# A minibinder on the surface of a yippee-like protein

The surface we are looking at belongs to Protein yippee-like, from Coccomyxa. Strands and a short helix supply aromatic and aliphatic side chains, while neighbouring loops offer serines and backbone groups for hydrogen bonding. A helical minibinder of 91 residues covers this patch with its third and fourth helices.

Target: MGRPFLEYVKDGSTKYTCRCCSCDVASSSGLVWQGVMGAARQPAVLLRDTVNLEPLGDARSERLSSGRYTLVDVTCRGCATILGWRYQEAKNRDEKYKEGCALLQISLLSAVDMEGDSDVDVPCPAHRTAPQRSIATQC

Starting binder: SKIKDRLEKIVKENPENLEDKIIELIEEIDDPQELYDIYQSILFEYADEFEEHFPSIISHLMKAMKKQEGNEQAAKLLMQIKIGMSIMQDQ

The two are predicted to dock like this:
């Protein structure tokens, strides 16, 4: 029920969106780091100032090789796909920069240029609101 | 870039001393961004070729970045490498 309100990224030249539903997730200005995670070397991004991420269940305490954390899985508000986790707390002082950030799988995101392609930059339809149809070809 | 071209050439030659050749390349570079470009290429473009060499190569990249005392860009890029090591090793 609380999913109808989607926030929109307004900053930066690029944004990250959910690959499944195109829901906005972050501006590129919130990119803290990009690389690979874990032994499987899953491509991932660490993002600050995210929008439209919902916690899934309760936060959990986990001991990872880099330290102990309080983590919560996060889902896309638009489609409920699990995108990764949020670091609620990092016990190791050297890892505190992660707090509040979401670590998300790149394969579940798209990067979108906010300056847009020509169609995105076409002036608002003061001139058109209907699908373009040529009178010469069909309906 | 010129550095990515040099890296690609070394990888295509696939020398028996691949690790040493990459370390030699790293040691020639003073530009923090070029060092970071090597780091990213190895992670994303040549991960399979360098998987067994990652600890050594990353150690040399970080050492080269640390030699750039007072360089704000080098400090930021070194932080990126440190974050990457932290997250890549988590299980």

Every structure here is predicted, and every effect on binding is computed from those structures rather than measured. At each step, a script makes swaps in the working design, the best binder so far, and we compare the two.

## The fourth helix and its surroundings

Step 1 is Ile81Phe+Gln89Leu. The binder's Ile81 has no settled contact, while Gln89 hydrogen-bonds through its backbone to the target's Ser65. Predicted binding goes down, so we keep the starting design. Phe81 also finds no partner, and Leu89 only grazes Ser65. A greasy side chain may suit this polar loop poorly, although either swap could be responsible.

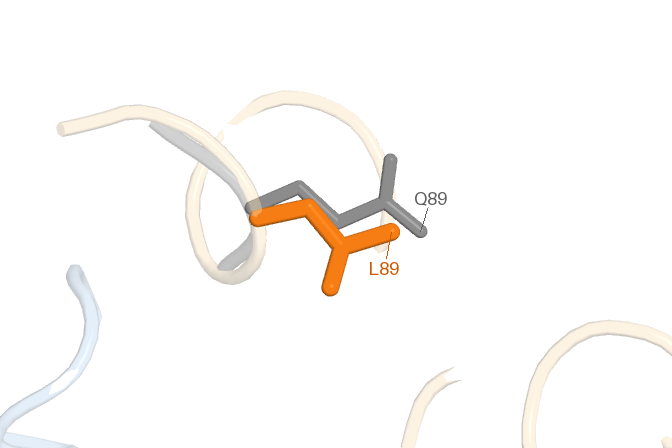
Gln89Leu, with no target residue near enough to draw; close-ups show old side chains in gray, new ones in orange and target residues in blue. Only one of the repeated predictions is pictured each time, with dashes for its possible hydrogen bonds; the text follows the consensus of the predictions, so the two can differ.

Step 2 is Tyr39Asp+Gln80Tyr+Ser86Thr+Met88Phe. Tyr39 has no regular partner. Gln80 hydrogen-bonds to the backbone of the target's Val32, and Ser86 to its Glu95 and Lys98. Met88 rests on the target's Val36 and shares a backbone hydrogen bond with Gly38. This variant loses a great deal of predicted affinity, and we drop it. It has no reliable placement on the target; perhaps the bulkier side chains disturb closely fitted hydrogen bonds.

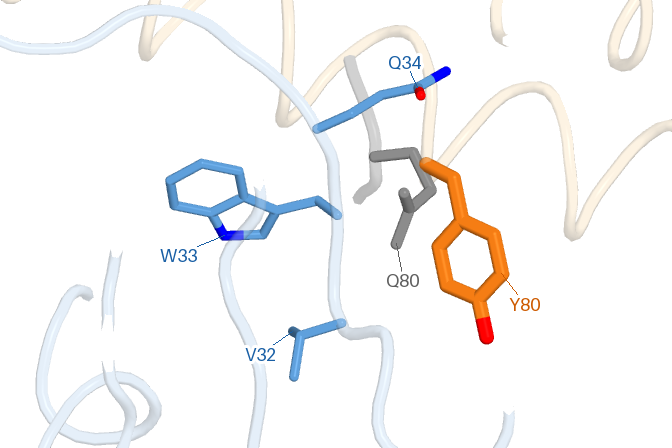
Gln80Tyr beside the target's Val32, Trp33 and Gln34.

Step 3 is Met65Leu, at a position in the binder's third helix with no lasting target contact. Predicted affinity increases, and this becomes the working design. Leu65 makes no lasting contact either, so the interface does not explain the gain. Leucine might steady the binder's own fold.

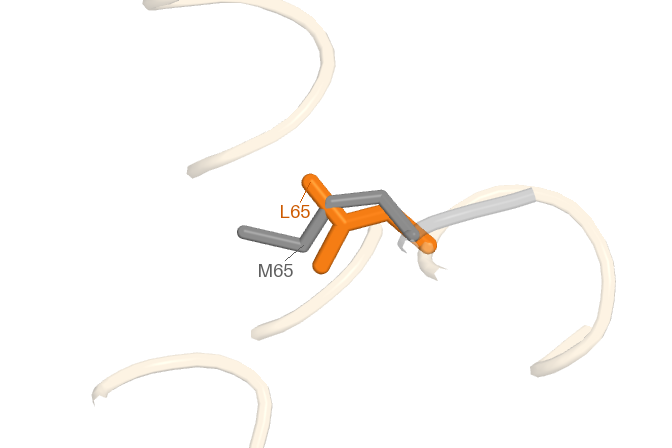
Met65Leu, with no target residue near enough to draw.

## The target loop from Val36 to Arg41

Step 4 is Ile29Thr+Phe44Glu+Met88Leu+Gln91Asn. Ile29 has no settled contact, Phe44 lies against the target's Gly35 and Val36, Met88 meets Val36 and Gly38, and Gln91 brushes Ala39 and Leu64. There is reason to expect stronger binding, and all four swaps carry forward.

Glu44 still meets the target's Val36, Leu88 skims the loop, Asn91 settles against Gly38, and Thr29 remains without a partner. The binder's Ala47 gains contact with the target's Arg41, while backbone hydrogen bonding to Gly38 is lost. The loop seems to be held differently, but we cannot credit any one swap.

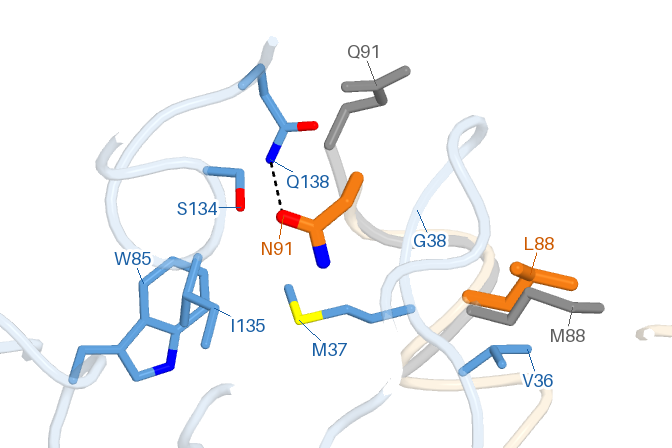
Met88Leu+Gln91Asn near the target's Val36, Met37, Gly38 and Trp85.

Step 5 is Phe50Leu, where the binder's phenylalanine has no consistent target contact. The substitution is about neutral for predicted affinity, and we keep Phe50. Leucine finds no partner either. The backbone hydrogen bond from the binder's Leu43 to the target's Arg41 disappears, apparently at little cost.

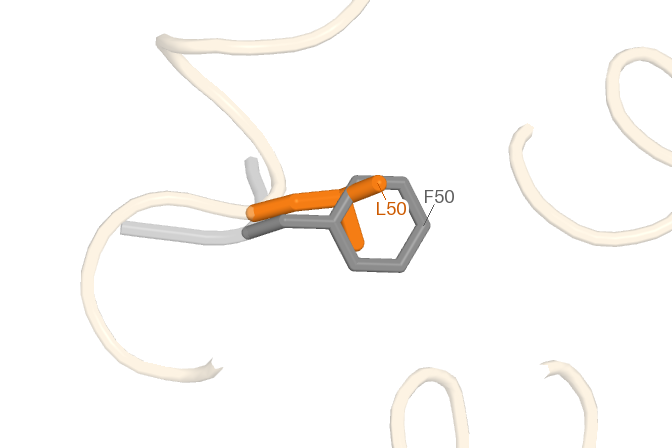
Phe50Leu, with no target residue near enough to draw.

## The aromatic patch and the flanking loops

Step 6 is Leu43Val+Gln80His+Ile83Arg+Leu88Lys. Leu43 engages the target's Val36 and Arg41, Gln80 its Val32 backbone and Trp33, and Ile83 its Trp33 and Tyr97; Leu88 skims the Val36 loop. In the model, this variant seems a far weaker binder, and we set it aside. No dependable complex emerges. Burying a charge against the aromatic patch is one plausible cause among several.

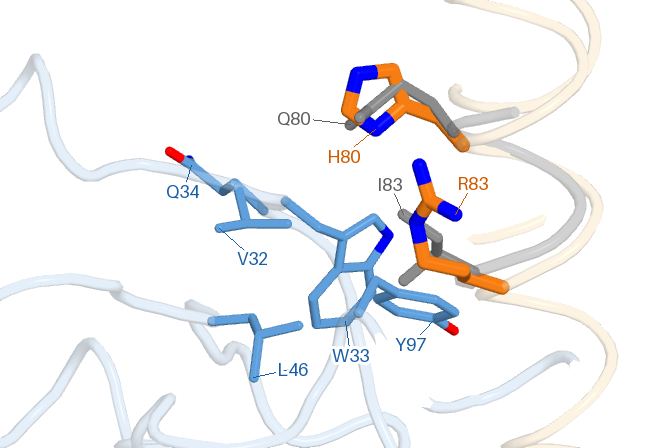
Ile83Arg+Gln80His, laid onto the earlier design's pose, near the target's Val32, Trp33 and Tyr97.

Step 7 is Gln89Met. The glutamine now lies against the target's Ser65 and Ser66, with its backbone bonded to Ser65. Computed binding goes down, so Gln89 stays. Methionine preserves the Ser65 interactions but loses touch with Ser66. Together with the leucine in step 1, this suggests that the serine loop prefers a polar neighbour.

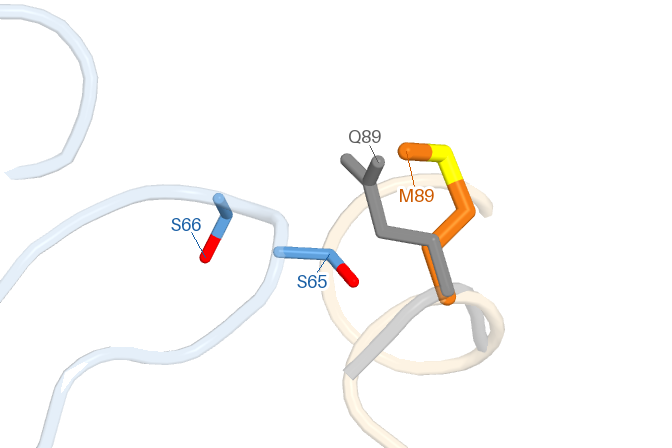
Gln89Met beside the target's Ser65 and Ser66.

Step 8 is Asn91Gln, restoring the original residue where asparagine rests on the target's Gly38. The variant roughly keeps its predicted affinity, and we stay with Asn91. The longer glutamine only brushes the target's Ala39. So the gain in step 4 probably owes little to the choice between these amides.

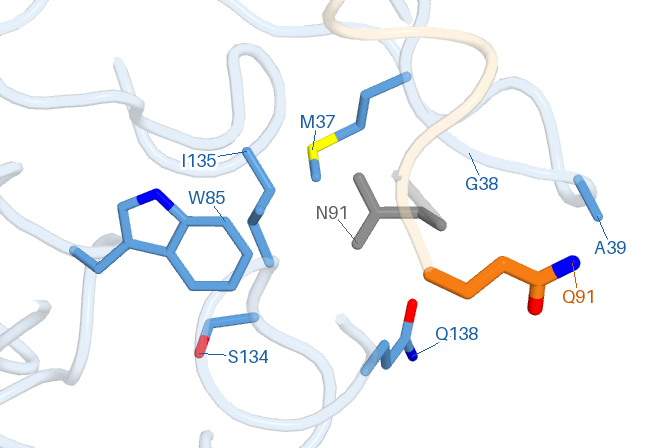
Asn91Gln near the target's Met37, Gly38, Ala39 and Trp85.

Step 9 is Leu43Val+Phe54Tyr+Ile83Asn+Asp90Glu. Leu43 meets the target's Val36 and Arg41, Phe54 grazes Arg41, and Ile83 covers Trp33 and Tyr97. Asp90 lies against the target's Leu64 and hydrogen-bonds to the Ser65 and Ser66 backbone and the Ser66 side chain. Predicted affinity falls far below that of the working design, which we retain. The variant cannot be placed with confidence. Asparagine may cover aromatic rings poorly, and glutamate may overreach the serines, but the effects are entangled.

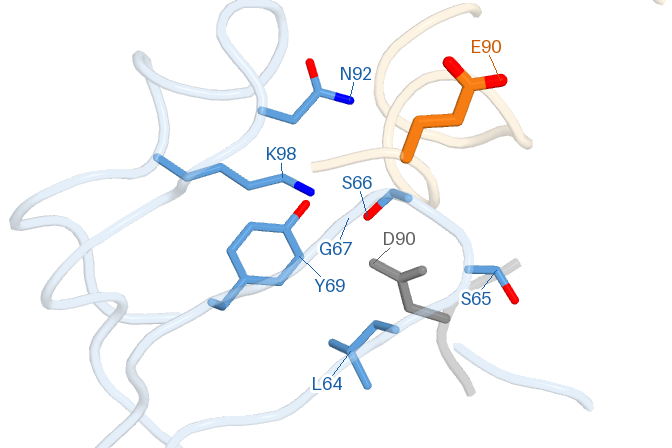
Asp90Glu, laid onto the earlier design's pose, near the target's Leu64, Ser65, Ser66 and Lys98.

## Around the target's Arg41, Met37 and Trp85

Step 10 is Ala47Trp+Asn91Thr. Ala47 touches the target's Arg41, and Asn91 its Gly38. We can expect stronger binding here, and both swaps enter the working design.

Trp47 lies against Arg41, where a broad aromatic ring could suit the flat, charged guanidinium group. Thr91 nestles against the target's Met37 and Trp85 and hydrogen-bonds to the Gly38 backbone. Threonine's methyl and hydroxyl groups plausibly serve both needs. Meanwhile, the binder's Glu44, Ile87 and Gln89 ease away from the target's Val36, Met37 and Ser66, respectively. Either swap, or both, may supply the gain.

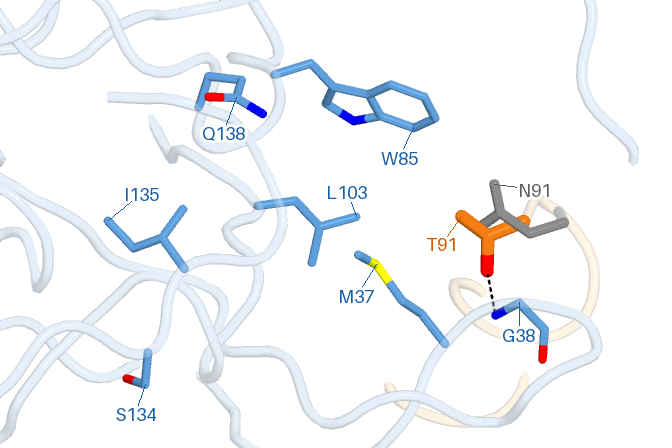
Asn91Thr among the target's Met37, Gly38, Trp85 and Leu103.

Step 11 is Trp47Tyr+Gln80Val+Ile83His+Thr91Leu. Trp47 and Thr91 hold the contacts we have just seen, Gln80 engages the target's Val32 and Trp33, and Ile83 its Trp33 and Tyr97. The combination sharply reduces predicted affinity and is discarded. Its position on the target is uncertain. Valine and leucine cannot form side-chain hydrogen bonds, which may contribute.

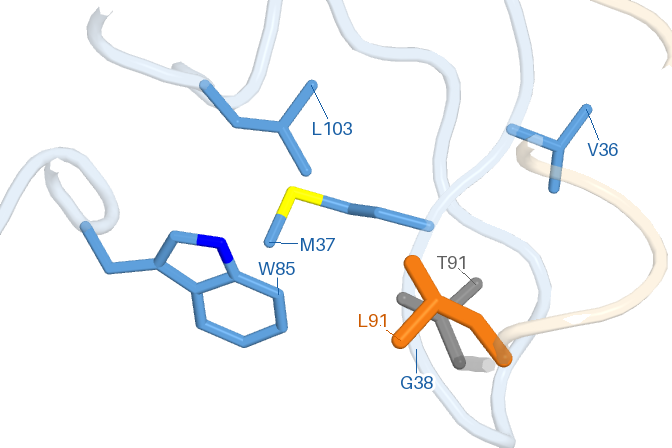
Thr91Leu near the target's Met37, Gly38 and Trp85.

## The target's Trp33 and the serine loop

Step 12 is Leu43Met+Trp47Glu+Ile87Val+Asp90Val. Leu43 meets the target's Val36 and Arg41, Trp47 its Arg41, and Ile87 its Trp33 and Leu103; Asp90 bonds to the serine loop. As modelled, the variant appears to bind far more weakly, and we leave it. No convincing arrangement emerges. Offering Arg41 an opposite charge does not rescue a design that probably gives up both hydrophobic packing and hydrogen bonds.

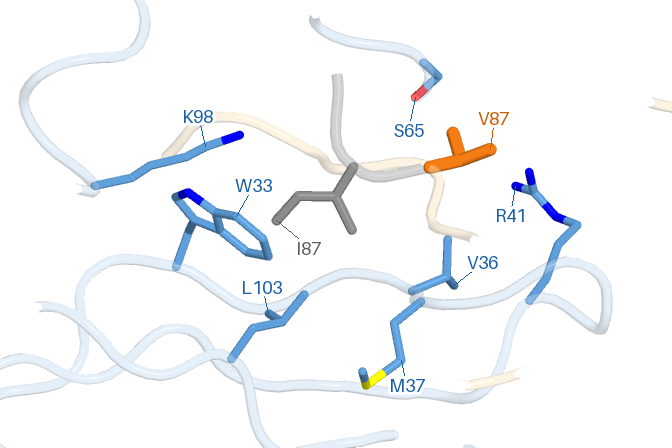
Ile87Val near the target's Trp33, Met37 and Leu103.

Step 13 is Tyr36His+Ile83Asp+Ile87Lys+Leu88Met. The binder's Tyr36 brushes the target's Gln34, both isoleucines lean on its Trp33, and Leu88 rests on its Met37. Predicted binding drops steeply, and the working design stands. The model finds no trustworthy fit, likely because charged groups now face a hydrophobic patch, though no swap is isolated.

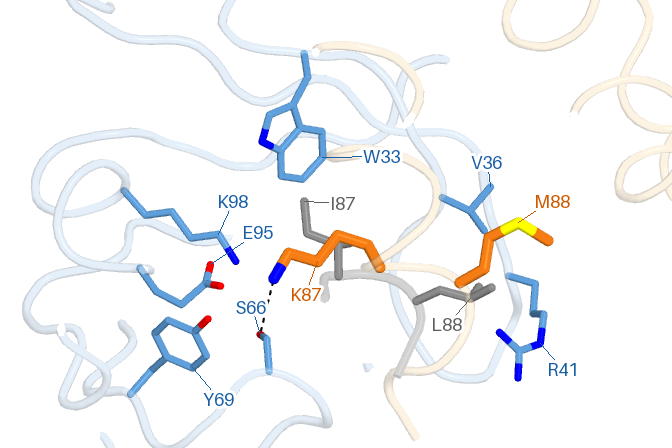
Ile87Lys+Leu88Met near the target's Trp33, Val36, Glu95 and Lys98.

Step 14 is Gly84Leu, where the binder's glycine just grazes the target's Trp33. The variant loses much of its predicted affinity, so glycine stays. This swap alone leaves the complex without a reliable arrangement. Glycine probably lets the helix approach Trp33 closely, with no room for a leucine.

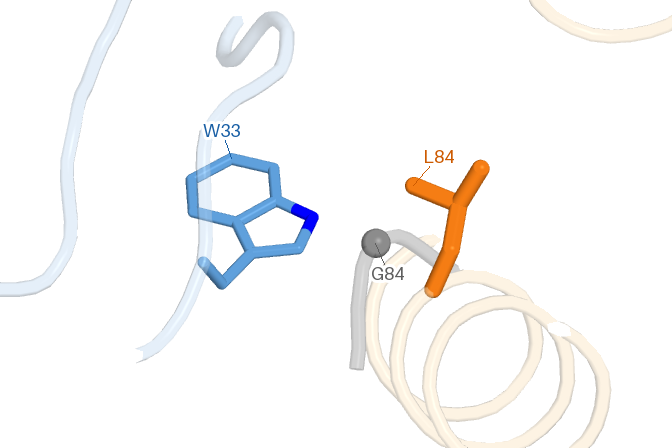
Gly84Leu, laid onto the earlier design's pose, beside the target's Trp33.

Step 15 is Tyr36His+Ile83Val+Leu88Ala+Thr91Lys. Tyr36 grazes the target's Gln34, Ile83 covers Trp33 and Tyr97, Leu88 meets Met37, and Thr91 engages Met37, Gly38 and Trp85. Computed affinity falls far short of the working design's, and we keep none of these. Again the placement is unreliable. The smaller side chains may leave gaps, and lysine may fit poorly beside Met37 and Trp85.

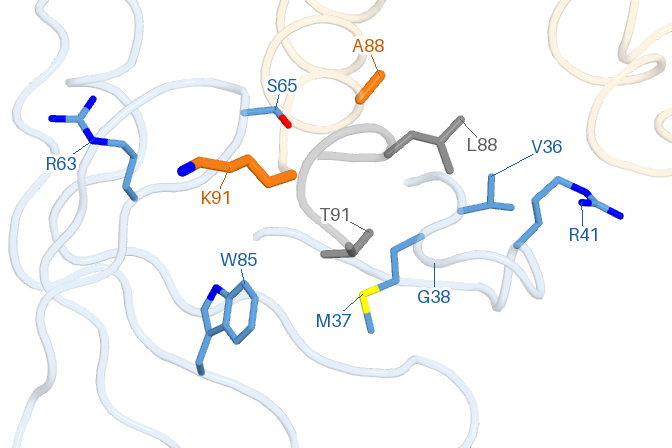
Thr91Lys+Leu88Ala, laid onto the earlier design's pose, near the target's Met37, Gly38 and Trp85.

Step 16 is Asp90Phe. The aspartate lies against the target's Leu64 and Ser66 and hydrogen-bonds to Ser65 and Ser66. We should expect much weaker binding, so Asp90 remains. No credible complex forms. This loop seems to need a short hydrogen-bond acceptor, which also fits the results for variants carrying glutamate or valine here.

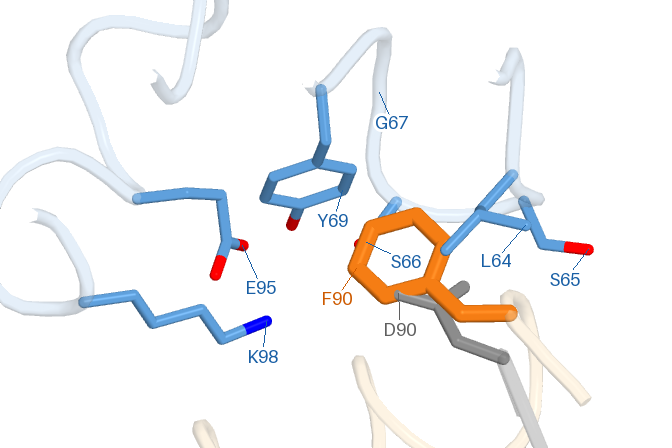
Asp90Phe, laid onto the earlier design's pose, near the target's Leu64, Ser65, Ser66 and Tyr69.

## Along the target's Val36 loop

Step 17 is Glu44Phe+Trp47Ala+Leu88Met+Thr91Gln, returning these positions to their starting residues. Glu44 brushes the target's Val36, Trp47 covers Arg41, Leu88 meets Met37, and Thr91 engages Met37, Gly38 and Trp85. The reversion greatly reduces predicted affinity, and we do not adopt it.

Phe44 regains the target's Gly35 and Val36, and Met88 returns to Val36. However, Ala47 scarcely reaches Arg41, and Gln91 only skims Ala39 and Leu64. As a group, the contacts around Arg41, Gly38 and Trp85 seem worth more than extra cover on Val36.

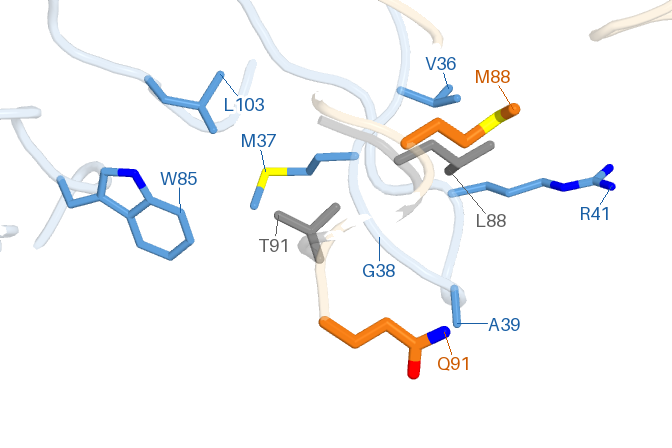
Thr91Gln+Leu88Met near the target's Val36, Met37, Gly38, Ala39 and Trp85.

## What this surface asks of a binder

The best design comes from step 10. It differs from the start by Ile29Thr+Phe44Glu+Ala47Trp+Met65Leu+Met88Leu+Gln91Thr and is predicted to bind far better, with a confidently modelled interface.

Final binder: SKIKDRLEKIVKENPENLEDKIIELIEETDDPQELYDIYQSILEEYWDEFEEHFPSIISHLMKALKKQEGNEQAAKLLMQIKIGMSILQDT

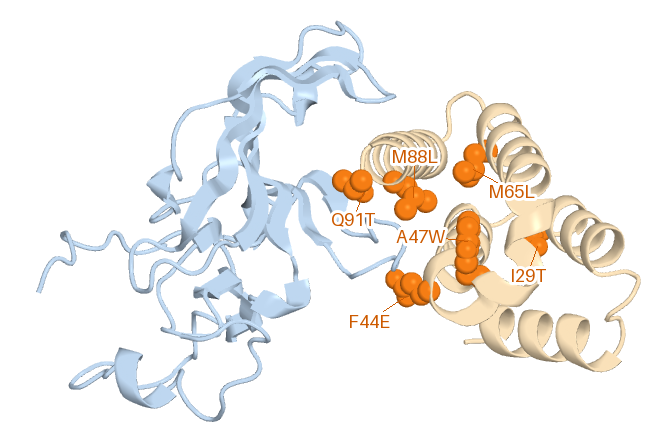
The whole final complex, with the target in pale blue, the binder in pale orange and the side chains that differ from the start as orange spheres.

The predictions favor a hydrophobic centre, with the binder's Met79, Ile83 and Ile87 covering the target's Tyr97, Trp33 and Leu103, and Gly84 leaving room beside Trp33. Around it they favor polar partners: Gln80 for the target's Val32 backbone, Ser86 for its Ser66, Glu95 and Lys98, and Gln89 and Asp90 for the serine loop. Along the other loop, they favor Leu43 on the target's Val36, Trp47 on Arg41, Leu88 on Met37, and a small, partly polar Thr91 reaching Met37, Gly38 and Trp85.

Single swaps argue most clearly against bulk at binder position 84 and against nonpolar replacements at 89 and 90. Less directly, since these swaps come only in combinations, the predictions disfavor charged, polar or smaller side chains at 83 and 87.